The target was a plasmid protein from Escherichia coli, possibly just one domain of it: MMNEIDVDLDLGLNPFCFETELKIETRKKNLTVSRGTELFEKKNTGKSYFANIVHTQEVDKEEFIKLYTSQIKAYFDLTKTAYKVFFIFLRIYQDAIGKDHFYLSCKKAMSLAEKIDHFVLSESIFYRGIKELIEKRIIAKTNEKNWYFINPAIVFNGDRARFVSEIIKRKKQ

The starting design was a 64-residue minibinder: MADLEIYIRFPGDKIEFLVEIYRDGDLIERRSYSFLLSADDGKAVTIDDLYDFFQSLKSIAESR

The predicted pose of the binder on its target:
């Protein structure tokens, strides 16, 4: 099984990070900024604000896959066929914390679909769904069969800031 | 226009959505939704139900 073997897979370079500019959307968070010197002692929470209960900091969103919708609405326009494959992809990607790639064969996708009530996934539906996800630039093919890159500007599981740091290190090669 | 942040996880036999709506960097709405993906009593959602739910989020994004 591929997941249990430390093999030298050469997936290539993620085109969403290396052939195009990787843009990580920056949003203002709901942050209470103390006036004057009142802020100075909030260091014990790991943040520089004092009165905001760190609503964004106290929610452990690292266990969630984040979908970034403000600039890219392509996956809202997915057909139901592609949407079926999209949900299977999300289920698989849940286990790939901090990665910009994942493995998904048609057989694995159909096996996972059998665990969901009222969910029918055929081989034809799977490949059409994959094709649409690629066309919408949500995923891309790698050099290895059944391995795909994800577009971290659209979807990411884990710490995206850490991932960007790793990409920068790789570009220095 | 309002910005959506959608967080998804799969705890057990469920899919959970945490949906946050921001305007000008301020959180104006947060909702949590949980759906069963498998259940013996027929209460599991269908893919059509999830699609319709997702389209409701799309409408919020488009209306803002």
């Amino acid at each position: 099984m591929m997941n249990e073997i430390d093999v030298d897979l050469d997936l290539g370079l993620n085109p969403f990070c290396f052939e195009t500019e990787l843009k990580i959307e920056t949003r203002k968070k709901n942050l209470t900024v103390s006036r004057g010197t009142e802020l100075f002692e909030k260091k014990n929470t790991g943040k520089s604000y004092f009165a905001n209960i760190v609503h964004t900091q106290e929610v452990d969103k690292e266990e969630f896959i984040k979908l970034y919708t403000s600039q890219i609405k392509a996956y809202f326009d997915l057909t139901k066929t592609a949407y079926k494959v999209f949900f299977i992809f999300l289920r698989i990607y849940q286990d790939a914390i901090g990665k910009d790639h994942f493995y998904l064969s048609c057989k694995k996708a159909m096996s996972l679909a059998e665990k969901i009530d009222h969910f029918v996934l055929s081989e034809s539906i799977f490949y059409r769904g994959i094709k649409e996800l690629i066309e919408k630039r949500i995923i891309a093919k790698t050099n290895e069969k059944n391995w795909y890159f994800i577009n971290p500007a659209i979807v990411f599981n884990g710490d995206r800031a850490r991932f960007v740091s790793e990409i920068i290190k790789r570009k220095k090669q | 226009m309002a910005d959506l942040e959608i967080y998804i996880r799969f705890p057990g036999d469920k899919i959970e959505f945490l949906v946050e709506i921001y305007r000008d960097g301020d959180l104006i709405e947060r909702r949590s939704y949980s759906f069963l993906l498998s259940a013996d009593d027929g209460k599991a959602v269908t893919i059509d139900d999830l699609y319709d739910f997702f389209q409701s989020l799309k409408s919020i994004a488009e209306s803002r």

The binder's first strand paired with a target strand running from I65 to Y68, near the target's K61, E63 and K66. Its helix lay against an aromatic patch formed by the target's Y75, F76, Y83 and F87, while a binder loop reached the target's D117 and H118. All structures and binding changes described here were computed predictions, not experimental observations.

The first mutant combined I to R at position 8 with F to S at position 10, and it ranked far lower than the start. R8 kept the strand pairing but left the target's L67 for L90 and Q94. In the following loop, S10 gave up phenylalanine's packing against the target's L90, R91 and Q94, and the binder shifted. A long, charged side chain may have suited this partly nonpolar spot poorly, but the two mutations could not be separated.

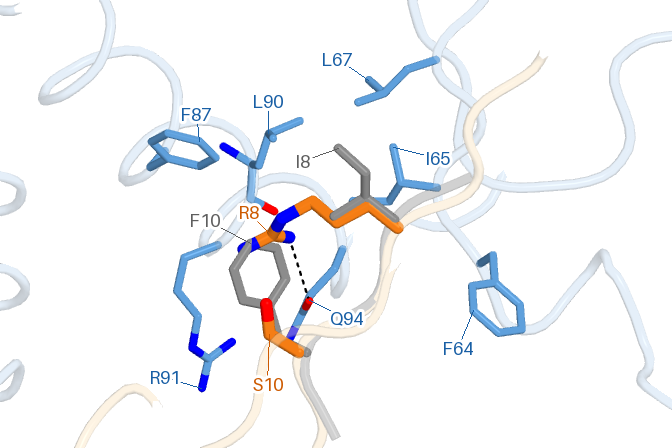
I to R at position 8 and F to S at position 10 near the target's L67, L90 and Q94, with old side chains gray, new ones orange and target residues blue. Dashes in these pictures mark polar contacts in a single prediction; some don't hold up in repeat predictions, and the text doesn't count them.

S to K at loop position 38 left predicted affinity about level. Serine had only grazed the target's K115 and D117, whereas lysine formed a salt bridge with D117. Such pairs often earn little when exposed to water.

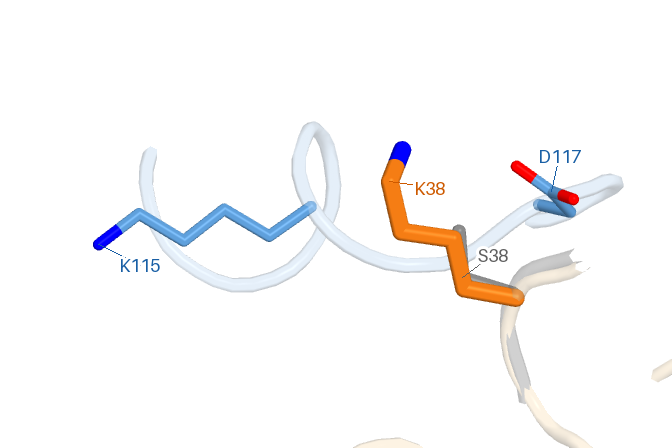
S to K at position 38, with the target's K115 and D117.

S to P at position 38 also ranked alongside the start. Proline rested on the target's D117 and H118, but the binder moved and its L37 and A39 lost their backbone hydrogen bonds to D117. The loop seemed able to trade one fit for another.

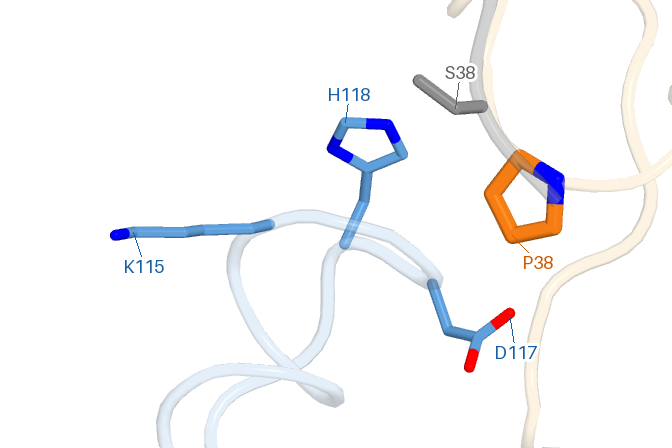
S to P at position 38, with the target's K115, D117 and H118.

In the helix, D to Q at position 48 made no real difference in silico. A salt bridge to the target's K80 became a hydrogen bond, so a neutral polar partner apparently sufficed.

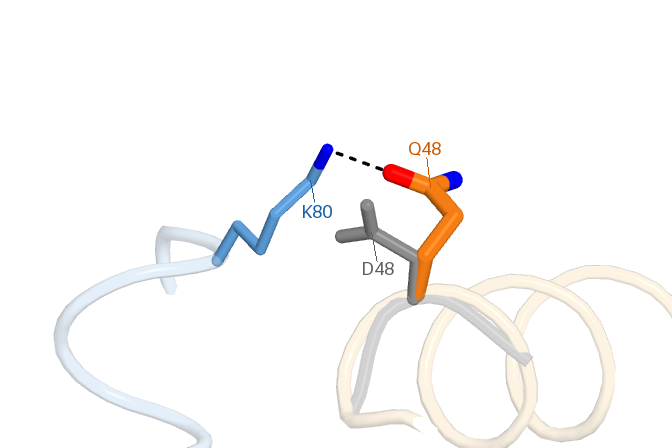
D to Q at position 48, with the target's K80.

Pairing F to S at position 10 with R to Q at position 30 left the ranking about unchanged. S10 hydrogen-bonded to the target's R91 and Q94, and the binder's I8 picked up packing against L90. On the third strand, Q30 removed a positive charge near the target's K61 and bonded to its R35. Serine's tolerance here pointed to R8 as the first mutant's problem, unless Q30 was masking a loss.

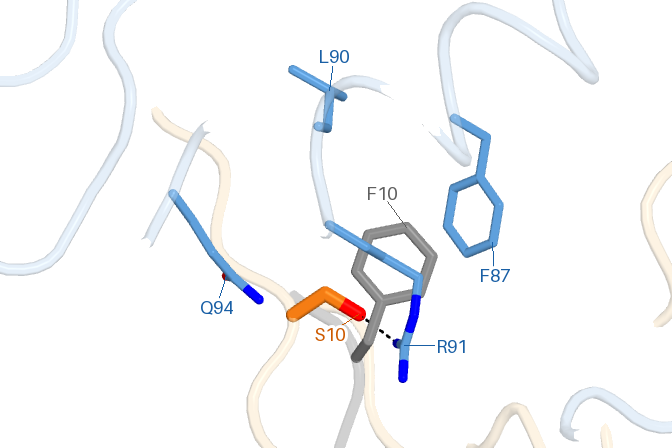
F to S at position 10, with the target's F87, L90, R91 and Q94.

Predicted affinity held steady with F to M at position 10. Methionine covered the same target residues, L90, R91 and Q94, suggesting that a ring was unnecessary.

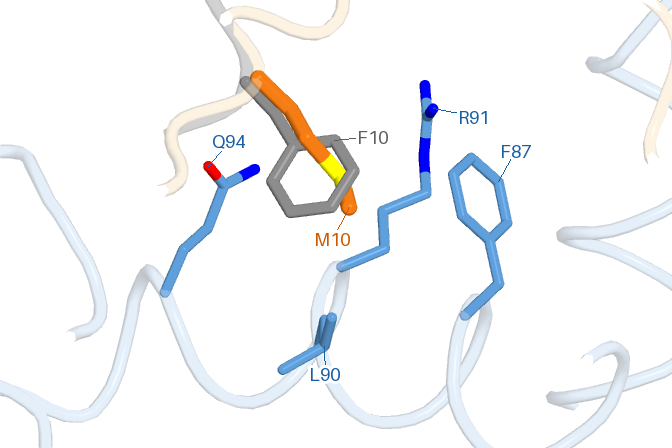
F to M at position 10, with the target's L90, R91 and Q94.

V to T at loop position 45 ranked about the same as well. Both side chains merely brushed the target around D117, leaving little to gain or lose.

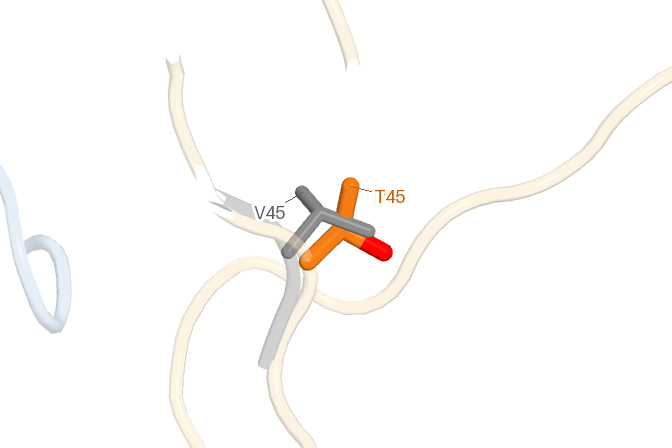
V to T at position 45, with no target residue close enough to draw.

A mutant with L to M at position 18 and S to L at position 38 matched the start in silico. On the second strand, M18 exchanged the target's F64 for V59 and K61. L38 leaned on the target's H118 as the binder shifted and lost loop bonds to D117, so gains and losses may have cancelled.

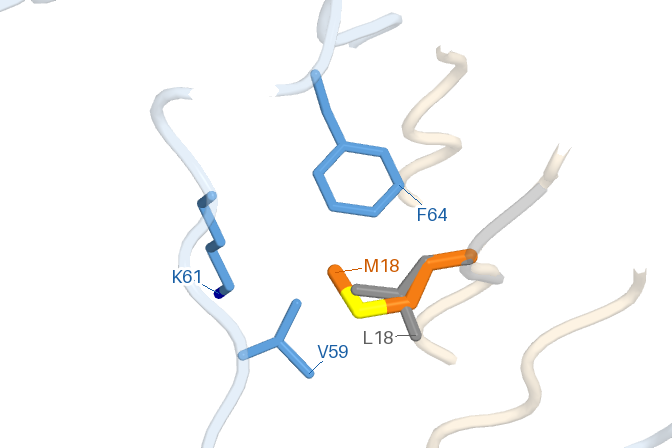
L to M at position 18, with the target's V59, K61 and F64.

M to E at position 1 had no clear effect on predicted affinity. Neither residue made a lasting contact from this end of the chain.

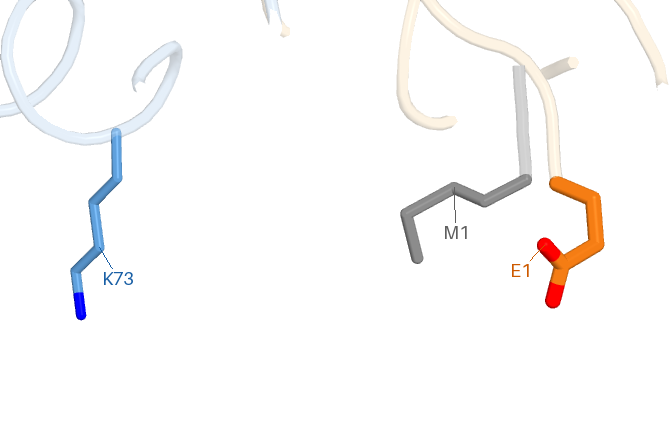
M to E at position 1, with the target's K73.

With D to T at position 3, the ranking again hardly moved. The first strand lost a salt bridge to the target's R27, and threonine only skimmed T69, though new contacts elsewhere may have compensated.

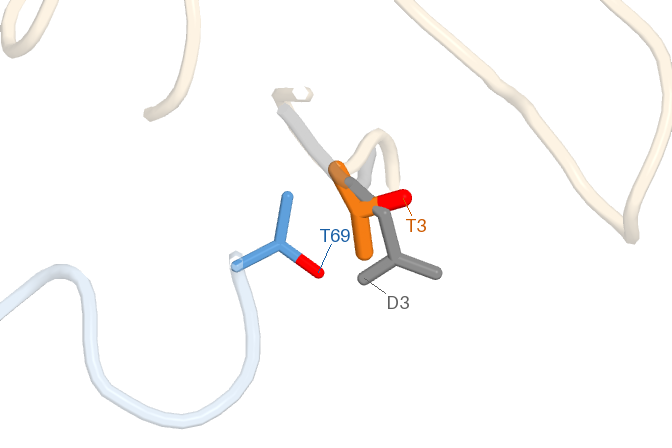
D to T at position 3, with the target's T69.

K to N at helix position 58 performed much like the start. Asparagine still lay against the target's F76, and the lost salt bridge to D77 appeared dispensable.

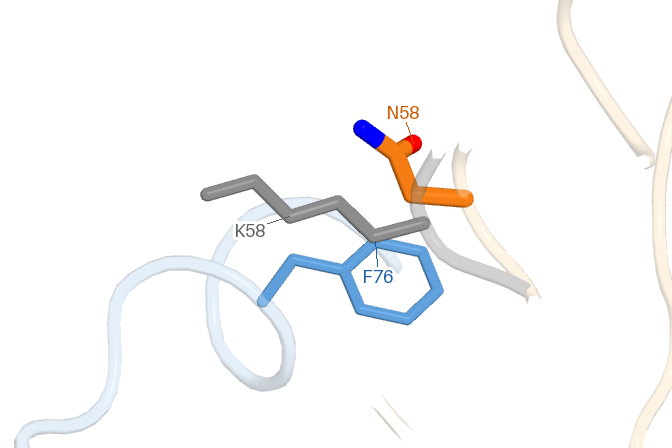
K to N at position 58, with the target's F76.

L to A at helix position 50 kept predicted affinity roughly where it was. Alanine scarcely reached the target's Y83 and F87, which leucine had contacted. The binder resettled with its I8 against the target's F87 and L90, perhaps making up for the missing bulk.

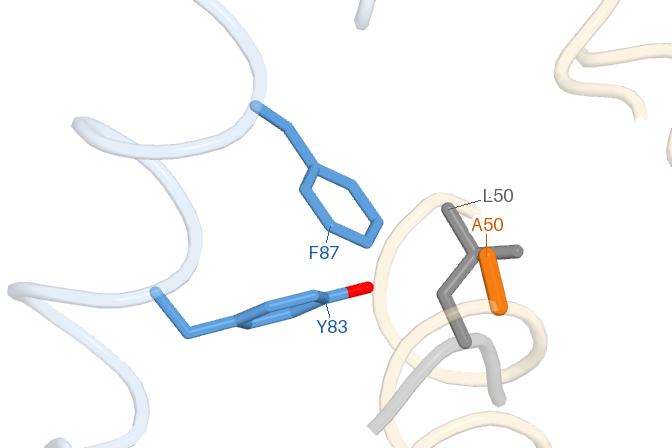
L to A at position 50, with the target's Y83 and F87.

R to H at position 9 ranked level with the start. Histidine stayed against the target's F64 but dropped the salt bridge to E63, another charge pair that seemed optional.

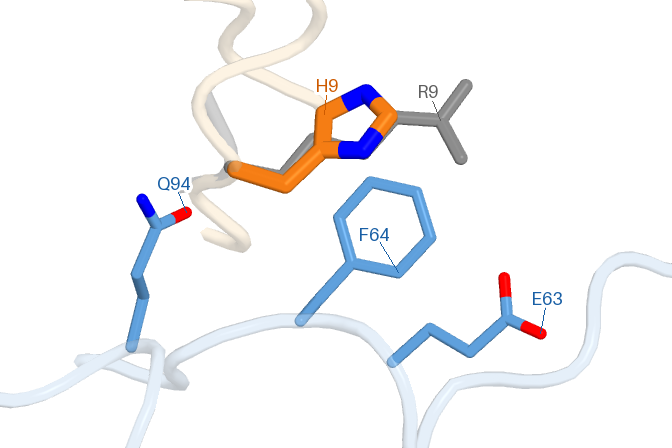
R to H at position 9, with the target's E63 and F64.

Y to N at position 7, together with R to E at position 30, outperformed the start in silico and became the running best. The smaller N7 retained the target's F64 and K66 but let go of K61. E30 replaced a positive charge near that lysine with a negative one, although it hardly touched it. The binder shifted, losing loop contacts with the target's D117, while its first strand gained backbone pairing with T69 and packing on Y68 and T69. Relieved repulsion and a better-seated strand were plausible causes, but neither mutation was tested alone, and the earlier mutant with Q30 had removed the same positive charge without a gain.

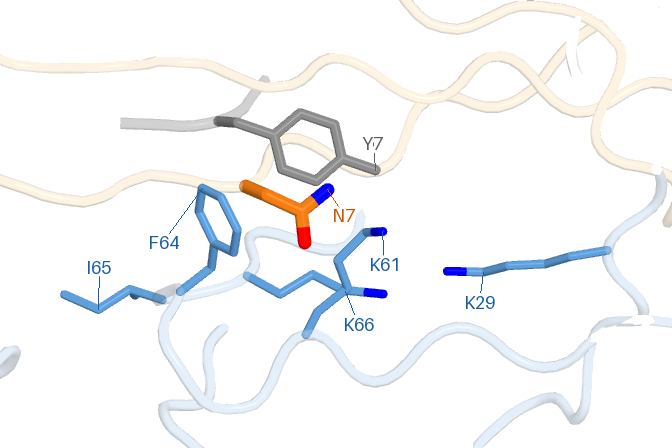
Y to N at position 7, with the target's K61, F64 and K66.

On this new background, I to L at helix position 47 made predicted affinity fall. Isoleucine had nestled among the target's Y83, K84, F87 and F119. Leucine missed Y83, and the binder's F54 also lost touch with the target's Y75. Since the two side chains are isomers, the position of the branch probably mattered.

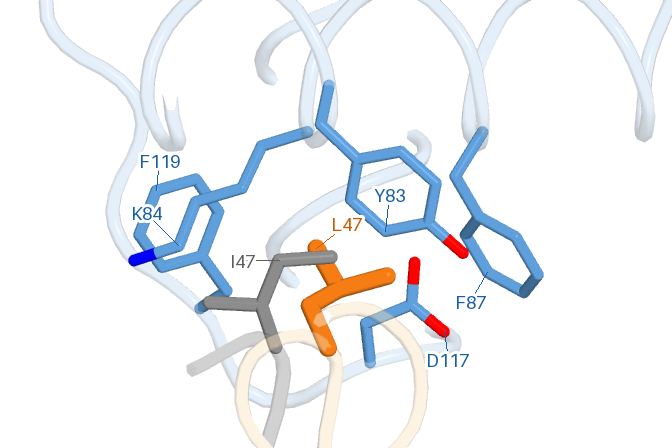
I to L at position 47, with the target's Y83, K84, F87 and F119.

S to N at position 38 ranked about even with the running best. Serine had no stable contact in this pose, and asparagine only grazed the target's H118.

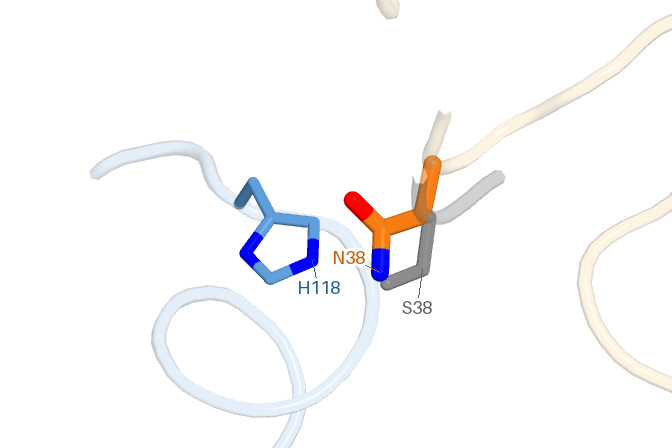
S to N at position 38, with the target's H118.

Predicted affinity rose with I to T at position 8, and this mutant became the running best. Threonine preserved the backbone pairing with the target's I65 but gave up packing on L67. Elsewhere, the binder's F17 met the target's F87, its F10 backbone bonded to Q94, and its D26 formed a salt bridge with K28. The local contacts did not explain the gain. Threonine is compact and strand-friendly, so it may have let its neighbors settle in a way the much longer arginine could not.

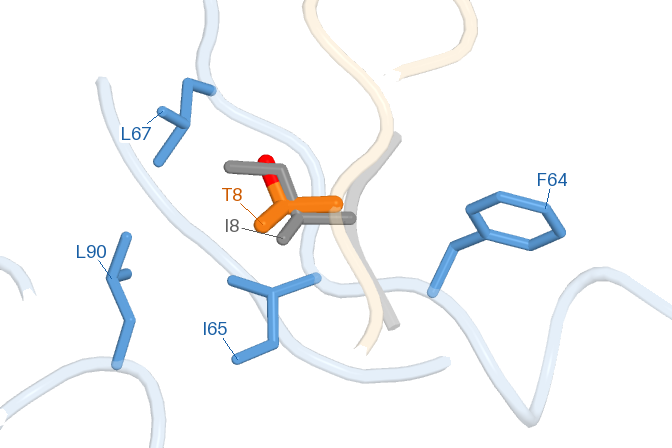
I to T at position 8, with the target's I65, L67 and L90.

F to S at helix position 54 ranked about the same as the running best. Phenylalanine had spanned the target's L67, Y75, F76, Y83 and F87, while serine reached only Y75 and Y83. New packing by the binder's F10 and D48 may have helped, but the contacts did not fully account for this tolerance.

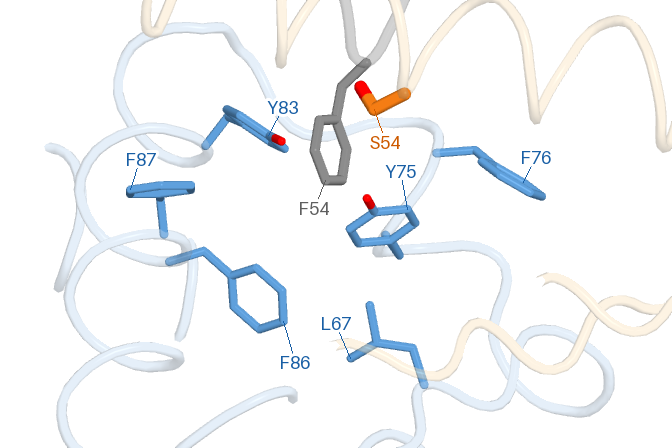
F to S at position 54, with the target's L67, Y75, F76, Y83 and F87.

L to Y at position 4 underperformed the running best in silico. Tyrosine added packing on the target's I72 but lost the backbone-to-backbone bond with T69, and the binder's E5 came away from the target's Y68. The bulky ring probably pried this end of the strand out of place.

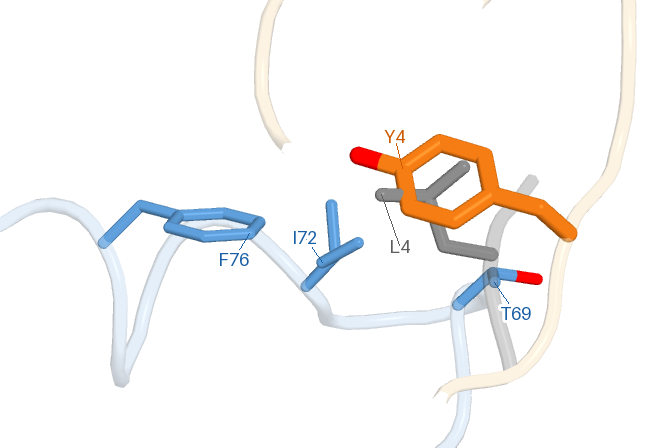
L to Y at position 4, with the target's T69, I72 and F76.

The best design overall carried Y to N at position 7, I to T at position 8 and R to E at position 30. It ranked higher than the start, with a confidently predicted interface, and its sequence was: MADLEINTRFPGDKIEFLVEIYRDGDLIEERSYSFLLSADDGKAVTIDDLYDFFQSLKSIAESR

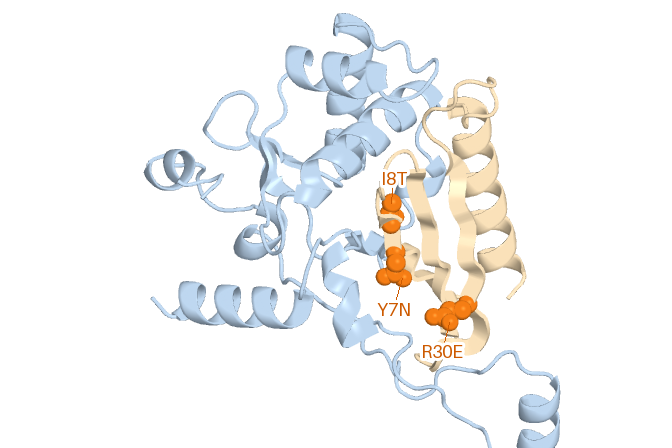
The final complex, with the target pale blue, the binder pale orange and the side chains that differ from the start as orange spheres.

Taken together, the predictions favored a binder whose positions 4, 6 and 8 paired backbone to backbone with the target's T69, L67 and I65. That meant leucine rather than tyrosine at 4, and compact threonine at 8, where arginine looked risky. Asparagine at 7 and glutamate at 30, near the target's K61, were favored as a pair. On the helix, isoleucine at 47 was preferred even to leucine against the target's Y83, K84, F87 and F119.

The binder's F10, L50 and F54 supplied further packing, yet each could be made smaller in at least one mutant with little predicted cost. Individual salt bridges at binder positions 3, 9, 48 and 58 seemed expendable, and nothing tried at 38 helped. What the predictions mainly advised against was adding bulk to the paired strand at 4 or 8, or altering the shape of the side chain at 47.